Biochemist: The target is a DUF2059 domain-containing protein from a Chthoniobacterales bacterium, and the chain shown may be only one domain of it. The starting binder is a minibinder of 74 residues.
Target sequence: MKNYIAGFALLCSLLVAQAAPPSDQSIEKMLQVMQVQKMLDQIITQMDSAMQAGLPQGLQGQTLTPAQKAKLTDFQSKLSGTIKDELSLAKTKDIYVQVYRETFTQDEINSIIAFYSSPAGKAMVEKVPLAMQKASSLMQARMGPMTQKVQAMTEEFQKEMAKTK
Starting binder sequence: SIAVALILKPQIKGKLEELRQITAKVVRTPLKVAQDGNDDDKKKLKELMVEFVKIVVEIFELAVALQENGGSPQ
What does the site look like?

Structural biologist: It is mostly helical and rich in nonpolar side chains. M34 to L59 supply much of it, with L72, F75, L79, I83 and L87 alongside, then Y96 and Y100, and a further patch from V128 to S136. Glutamines such as Q42, Q46, Q57 and Q62 add polar groups. The binder lays two helices on this surface and ends in a short loop. Every structure and every verdict here comes from computation, not from an experiment.

Biochemist: Take P73V first, in the binder's C-terminal loop. How does that swap fare?

Structural biologist: P73V is predicted to be beneficial, so it becomes the current lead. P73 has no steady contact with the target. V73 packs on the target's Q42 and I43, and its backbone hydrogen-bonds to Q46. The likely reason is that a nonpolar side chain now covers part of the surface near I43. The binder's F52 loses I83 in exchange.

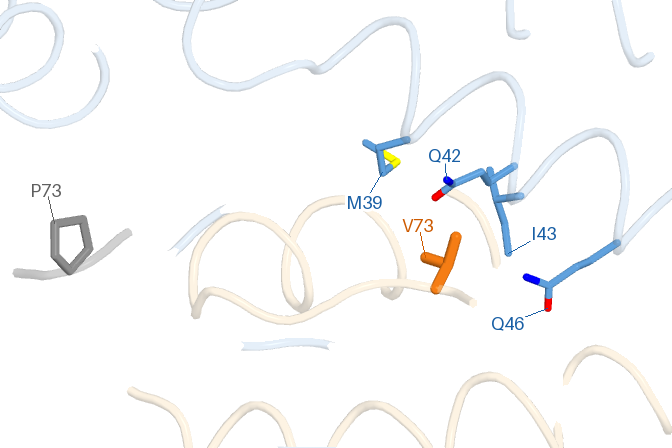
Close-up of P73V, with the old side chain in gray, the new one in orange and the target's M39, Q42, I43 and Q46 in blue, the old binder laid onto the new pose. Throughout, dashed lines are the polar contacts of just the one model drawn; the text counts only contacts that most of the models share.

Biochemist: The next candidate joins two swaps, R20K/Q67H, one in each helix. What happens?

Structural biologist: Together they are predicted to be beneficial, and both enter the current lead. K20 packs on the target's A50 and A53, just as R20 does. At 67, the glutamine side chain bonds to the backbone of M34 and Q35 and packs on V36 and M39. H67 keeps the bond to M34's backbone and packs on M34 as well. Histidine can offer both a ring and a polar group, which may suit this spot, but the pair cannot tell us which swap helps.

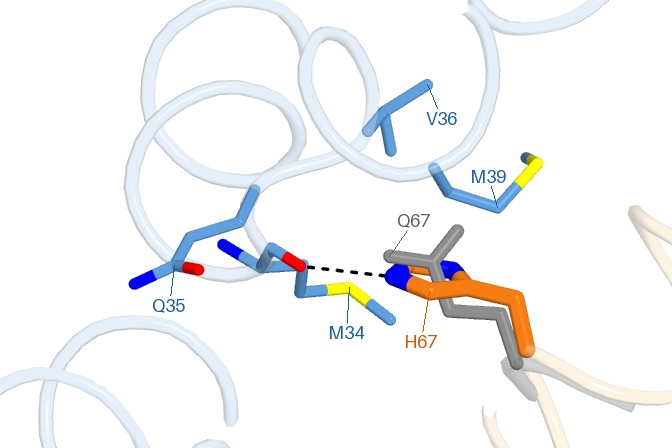
Close-up of Q67H with the target's M34, Q35, V36 and M39.

Biochemist: What about Q74N, at the very last residue?

Structural biologist: It is predicted to be neutral, so the current lead stands. N74 still packs on the target's Q42 and adds a hydrogen bond to Q46, while the binder's S72 gains one to Q42. Both side chains end in the same amide, which may be why so little changes.

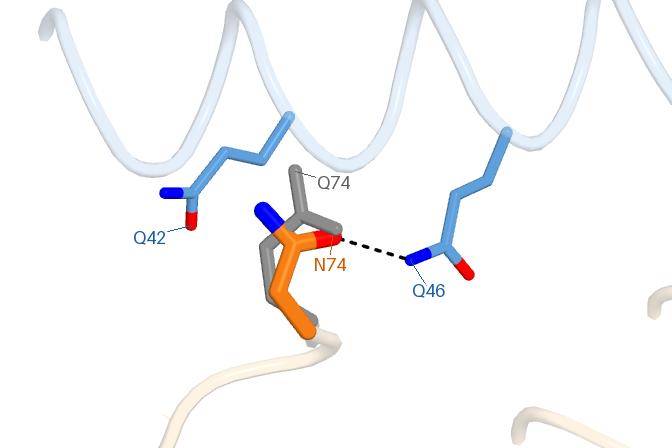
Close-up of Q74N with the target's Q42 and Q46.

Biochemist: And K46R, near the start of helix 2?

Structural biologist: No real difference: the swap is predicted to be neutral and is not carried forward. Neither K46 nor R46 has a steady contact with the target, and both carry a positive charge.

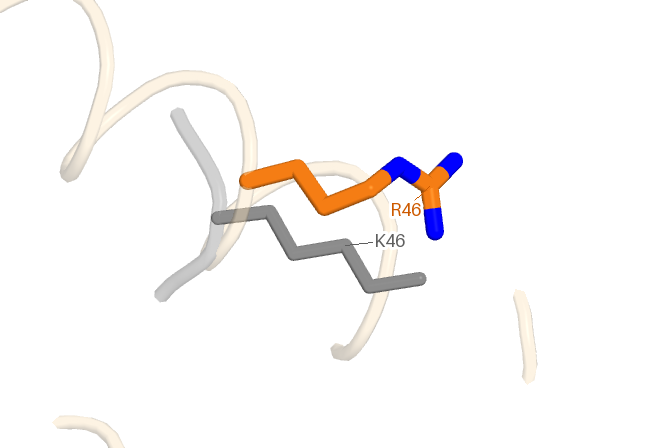
Close-up of K46R, where no target residue is close enough to be drawn.

Biochemist: Back to position 67. Does H67F keep what the histidine does?

Structural biologist: Not all of it, and H67F is predicted to be deleterious; the lead keeps H67. F67 still packs on the target's M34, V36 and M39, and adds Q35. What disappears is the side chain's hydrogen bond to the backbone of M34, which phenylalanine has no polar group to make. The binder's E68 also loses its bond to Y100.

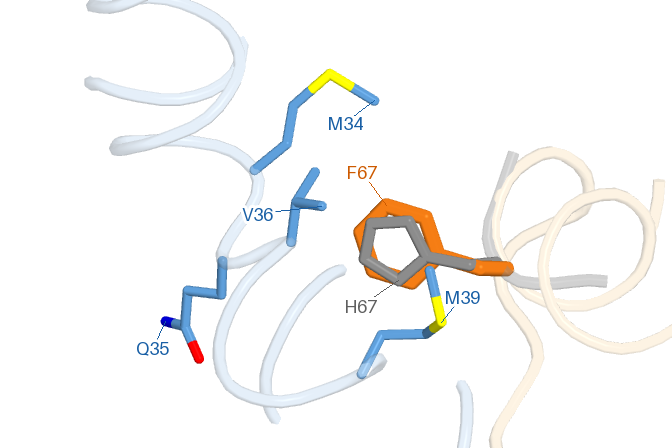
Close-up of H67F with the target's M34, Q35, V36 and M39.

Biochemist: Now K9V/Q35Y, both in the binder's helix 1.

Structural biologist: This pair is predicted to be deleterious, and the lead is unchanged. V9 packs on the target's M132 as K9 does, and Y35 finds no steady partner where Q35 has only a marginal one. The larger change is far away: V73 loses Q42, I43 and its bond to Q46. That loss fits the result, but the contacts don't show which swap causes it.

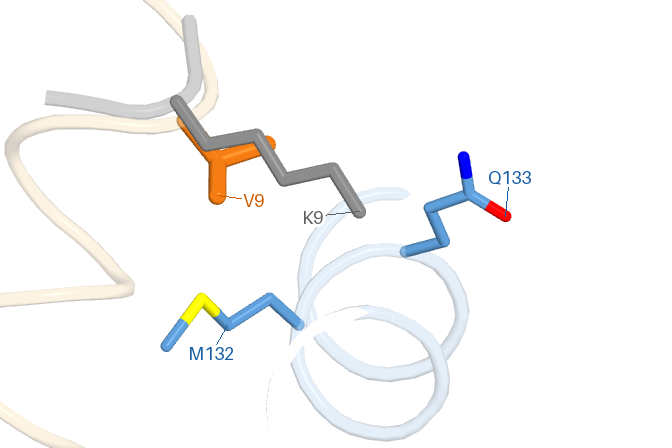
Close-up of K9V with the target's M132 and Q133.

Biochemist: P30M puts a long, flexible side chain into helix 1. What does it do there?

Structural biologist: P30M is predicted to be beneficial and joins the current lead. P30 has no steady contact, whereas M30 packs on the target's F75. A nonpolar side chain meeting an aromatic one is a plausible source of the gain. It comes even though R28 loses a hydrogen bond to the backbone of Q57.

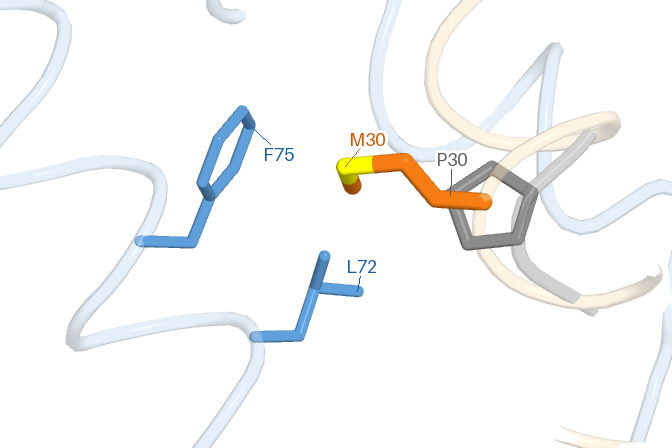
Close-up of P30M with the target's L72 and F75.

Biochemist: With that lead in hand, what does V73P do, putting the original proline back?

Structural biologist: V73P is predicted to be deleterious, so V73 stays. P73 leaves Q42, I43 and Q46 and packs on the target's F115 instead. The binder's I2 and K9 lose M132, and S72 loses P129, though G71's backbone gains a bond to Y116. The loss of nonpolar cover near I43 agrees with the earlier swap in the other direction.

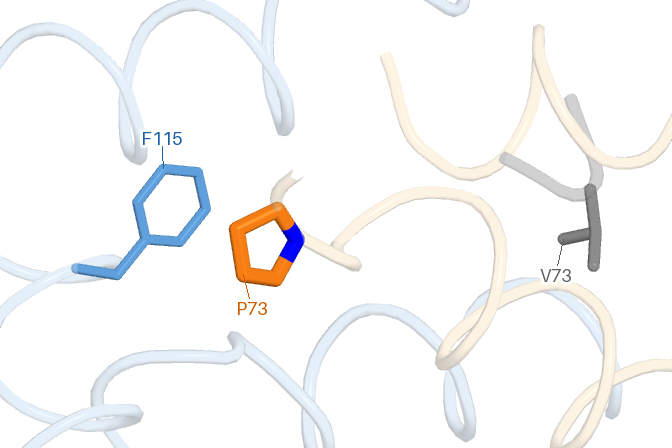
Close-up of V73P with the target's F115, the old binder laid onto the new pose.

Biochemist: The next candidate is F60Y/Q74N, in helix 2 and at the C-terminus.

Structural biologist: The pair is predicted to be neutral, and the lead holds. Y60 packs on the target's L40, L87 and T92 as F60 does, and adds a hydrogen bond to Y96. N74 again gains one to Q46, while H67 loses its packing on M34. Tyrosine keeps the aromatic ring, which may explain why the swap is tolerated.

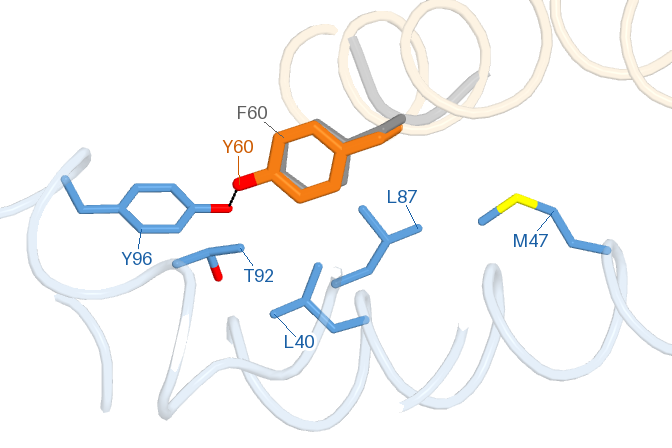
Close-up of F60Y with the target's L40, M47, L87, T92 and Y96.

Biochemist: Does a bigger ring, H67W, fit at 67?

Structural biologist: It seems to: H67W is predicted to be neutral, though that does not displace H67. W67 packs on the target's M34, V36 and M39, reaches the target's L31, and keeps the hydrogen bond to the backbone of M34. Unlike phenylalanine, tryptophan pairs its ring with a polar group, which probably accounts for the different verdicts.

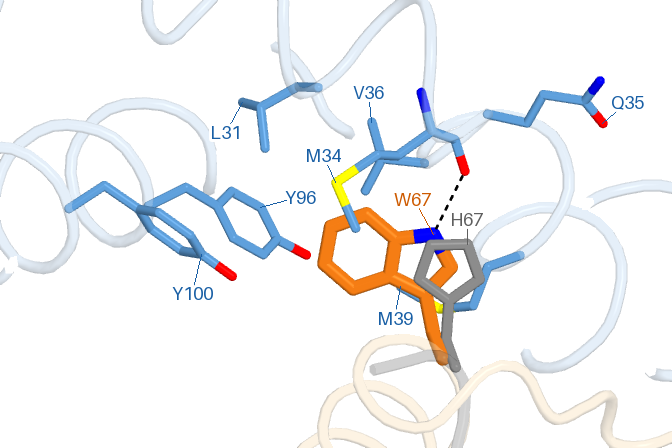
Close-up of H67W with the target's L31, M34, Q35, V36, M39, Y96 and Y100.

Biochemist: K9S/K20V changes two lysines in helix 1. What is the verdict?

Structural biologist: As a pair, they are predicted to be deleterious and are dropped. S9 loses the target's M132, perhaps because serine is so much shorter than lysine. V20 still packs on A50 and A53. The binder also shifts on the target: I2 loses M132, S72 loses P129 and V73 loses Q42. The two swaps can't be judged separately.

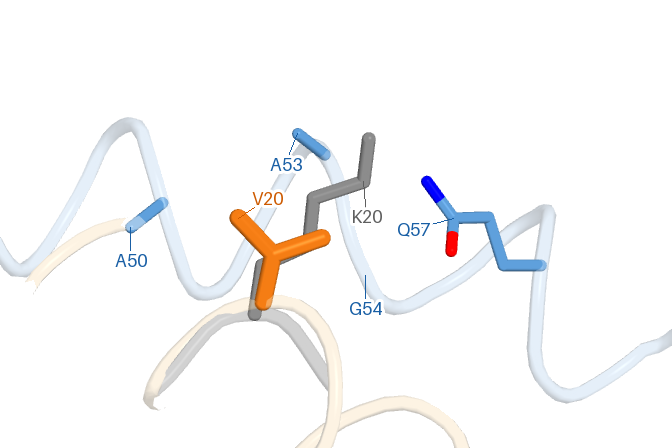
Close-up of K20V with the target's A50, A53, G54 and Q57.

Biochemist: L31I, further along helix 1?

Structural biologist: That one is predicted to be neutral, so L31 remains. I31 keeps the target's Q62 and adds L64, while the binder's I2 loses M132. Leucine and isoleucine are both nonpolar and equal in size, so a small effect is unsurprising.

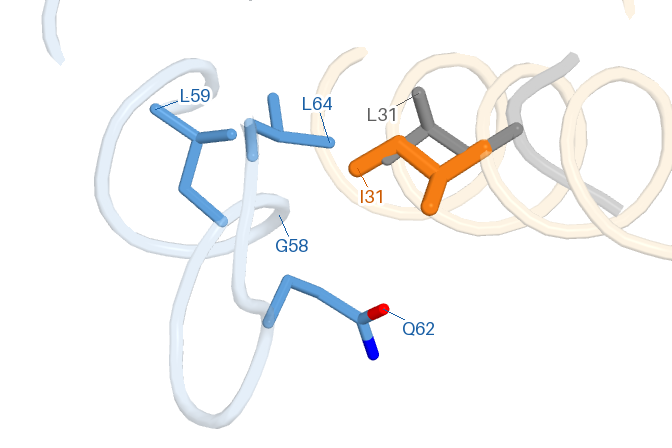
Close-up of L31I with the target's G58, L59, Q62 and L64.

Biochemist: And V73I, one carbon larger in the loop?

Structural biologist: Little separates the two, and V73I is predicted to be neutral; the lead keeps valine. I73 packs on the same Q42, I43 and Q46, but the backbone bond to Q46 is gone. Keeping the nonpolar packing may be enough to hold the design level.

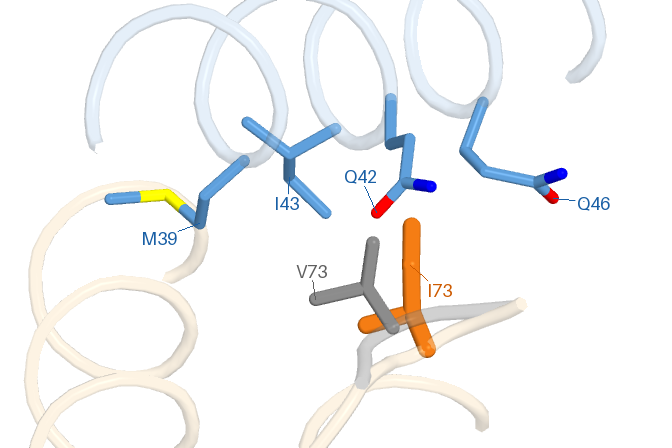
Close-up of V73I with the target's M39, Q42, I43 and Q46.

Biochemist: A24S brings a small polar group into helix 1. Does it register?

Structural biologist: Hardly: A24S is predicted to be neutral and is not adopted. S24 keeps its packing on the target's G54 and Q57, and its side chain adds a hydrogen bond to the backbone of G58. The contacts don't explain why that extra bond brings no gain.

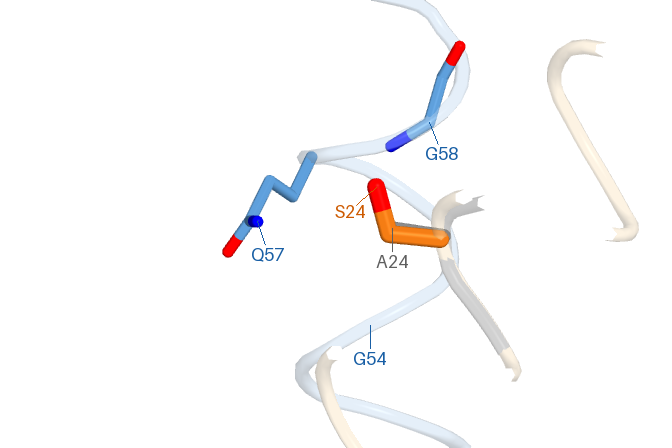
Close-up of A24S with the target's G54, Q57 and G58.

Biochemist: F52L trades a ring for a smaller side chain in helix 2.

Structural biologist: The trade is predicted to be neutral, leaving F52 in the lead. L52 gives up the target's M51 but keeps L79. Nearby, the binder's M49 picks up F75 and V56 picks up M47, while I2 loses M132. Leucine is still nonpolar, which may be what matters here.

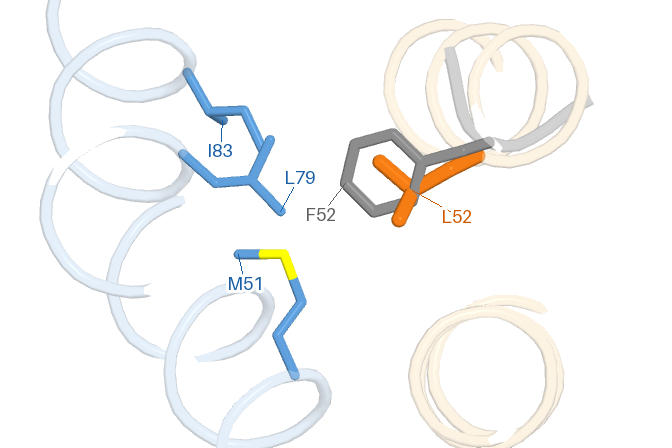
Close-up of F52L with the target's M51, L79 and I83.

Biochemist: S72T, beside the valine in the loop?

Structural biologist: S72T is predicted to be neutral, and S72 stays. Both side chains pack on the target's P129, and they differ by a single methyl group. I2 again loses M132, as in other neutral candidates, so that loss alone does not seem costly.

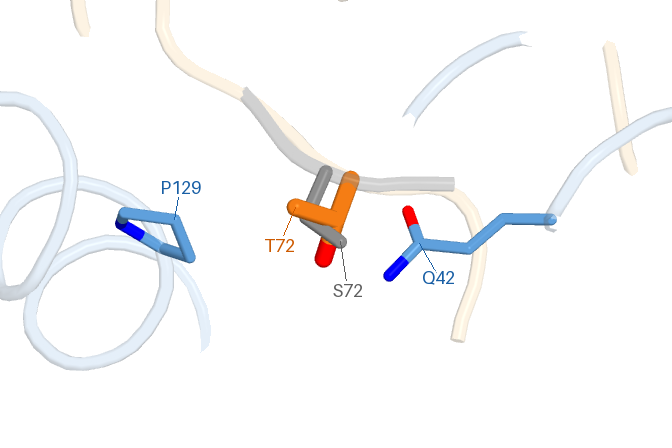
Close-up of S72T with the target's Q42 and P129.

Biochemist: L19N, in the middle of helix 1?

Structural biologist: L19N is predicted to be deleterious, so the lead keeps L19. The leucine packs on the target's M47, A50 and M51, but N19 holds only A50. A polar amide is probably a poor match for two methionines. H67 also loses M34 and V36.

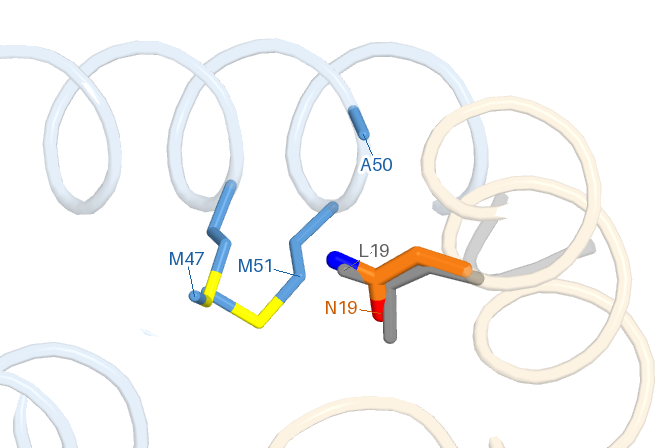
Close-up of L19N with the target's M47, A50 and M51.

Biochemist: And R28H, also in helix 1?

Structural biologist: R28H is predicted to be neutral, and R28 is kept. H28 packs on the target's G58, as the arginine does, and adds Q60, while I2 loses M132. The contacts give no clear reason for a shift either way.

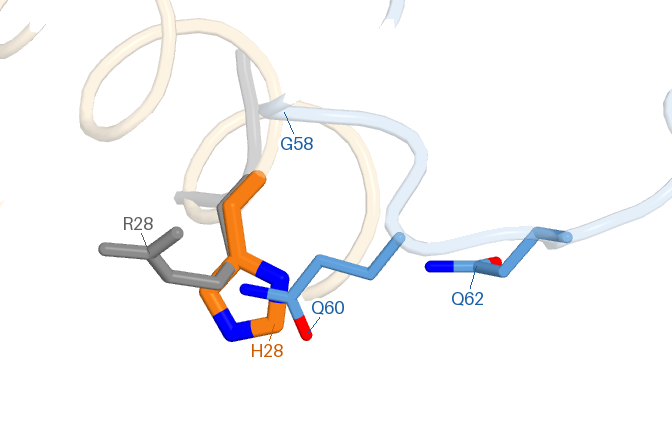
Close-up of R28H with the target's G58, Q60 and Q62.

Biochemist: So which design is the overall best, and how far has it come?

Structural biologist: It is the current lead, carrying R20K, P30M, Q67H and P73V, and it is predicted to be far better than the start.
Final binder sequence: SIAVALILKPQIKGKLEELKQITAKVVRTMLKVAQDGNDDDKKKLKELMVEFVKIVVEIFELAVALHENGGSVQ

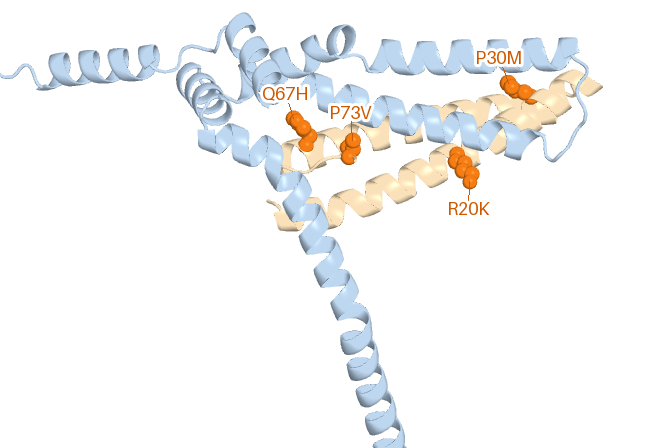
The whole final complex, with the target in pale blue, the binder in pale orange and the side chains that differ from the start as orange spheres.

Biochemist: What does this target want from a binder, then?

Structural biologist: The predictions favor nonpolar side chains on its greasy helices. Position 19 wants leucine rather than asparagine against M47 and M51. Position 30 gains from methionine on F75. Position 73 favors valine, with isoleucine about as good, over I43; proline is the one to avoid. Position 67 favors a side chain that packs on M34, V36 and M39 and also bonds to M34's backbone. Histidine and tryptophan do both, while phenylalanine only packs and fares worse. The original glutamine also does both, and its replacement was only tested alongside R20K, so histidine's advantage over it is unproven.

Biochemist: And the positions with more freedom?

Structural biologist: The conservative swaps at 24, 28, 31, 46, 52, 72 and 74 change little, as does F60Y alongside Q74N. Extra hydrogen bonds at 24 and 74 bring no predicted gain, so adding polar contacts is not a reliable route by itself. Positions 9 and 20 stay open: replacing K9 appears in two deleterious pairs, but never alone. Keeping both lysines is the cautious choice.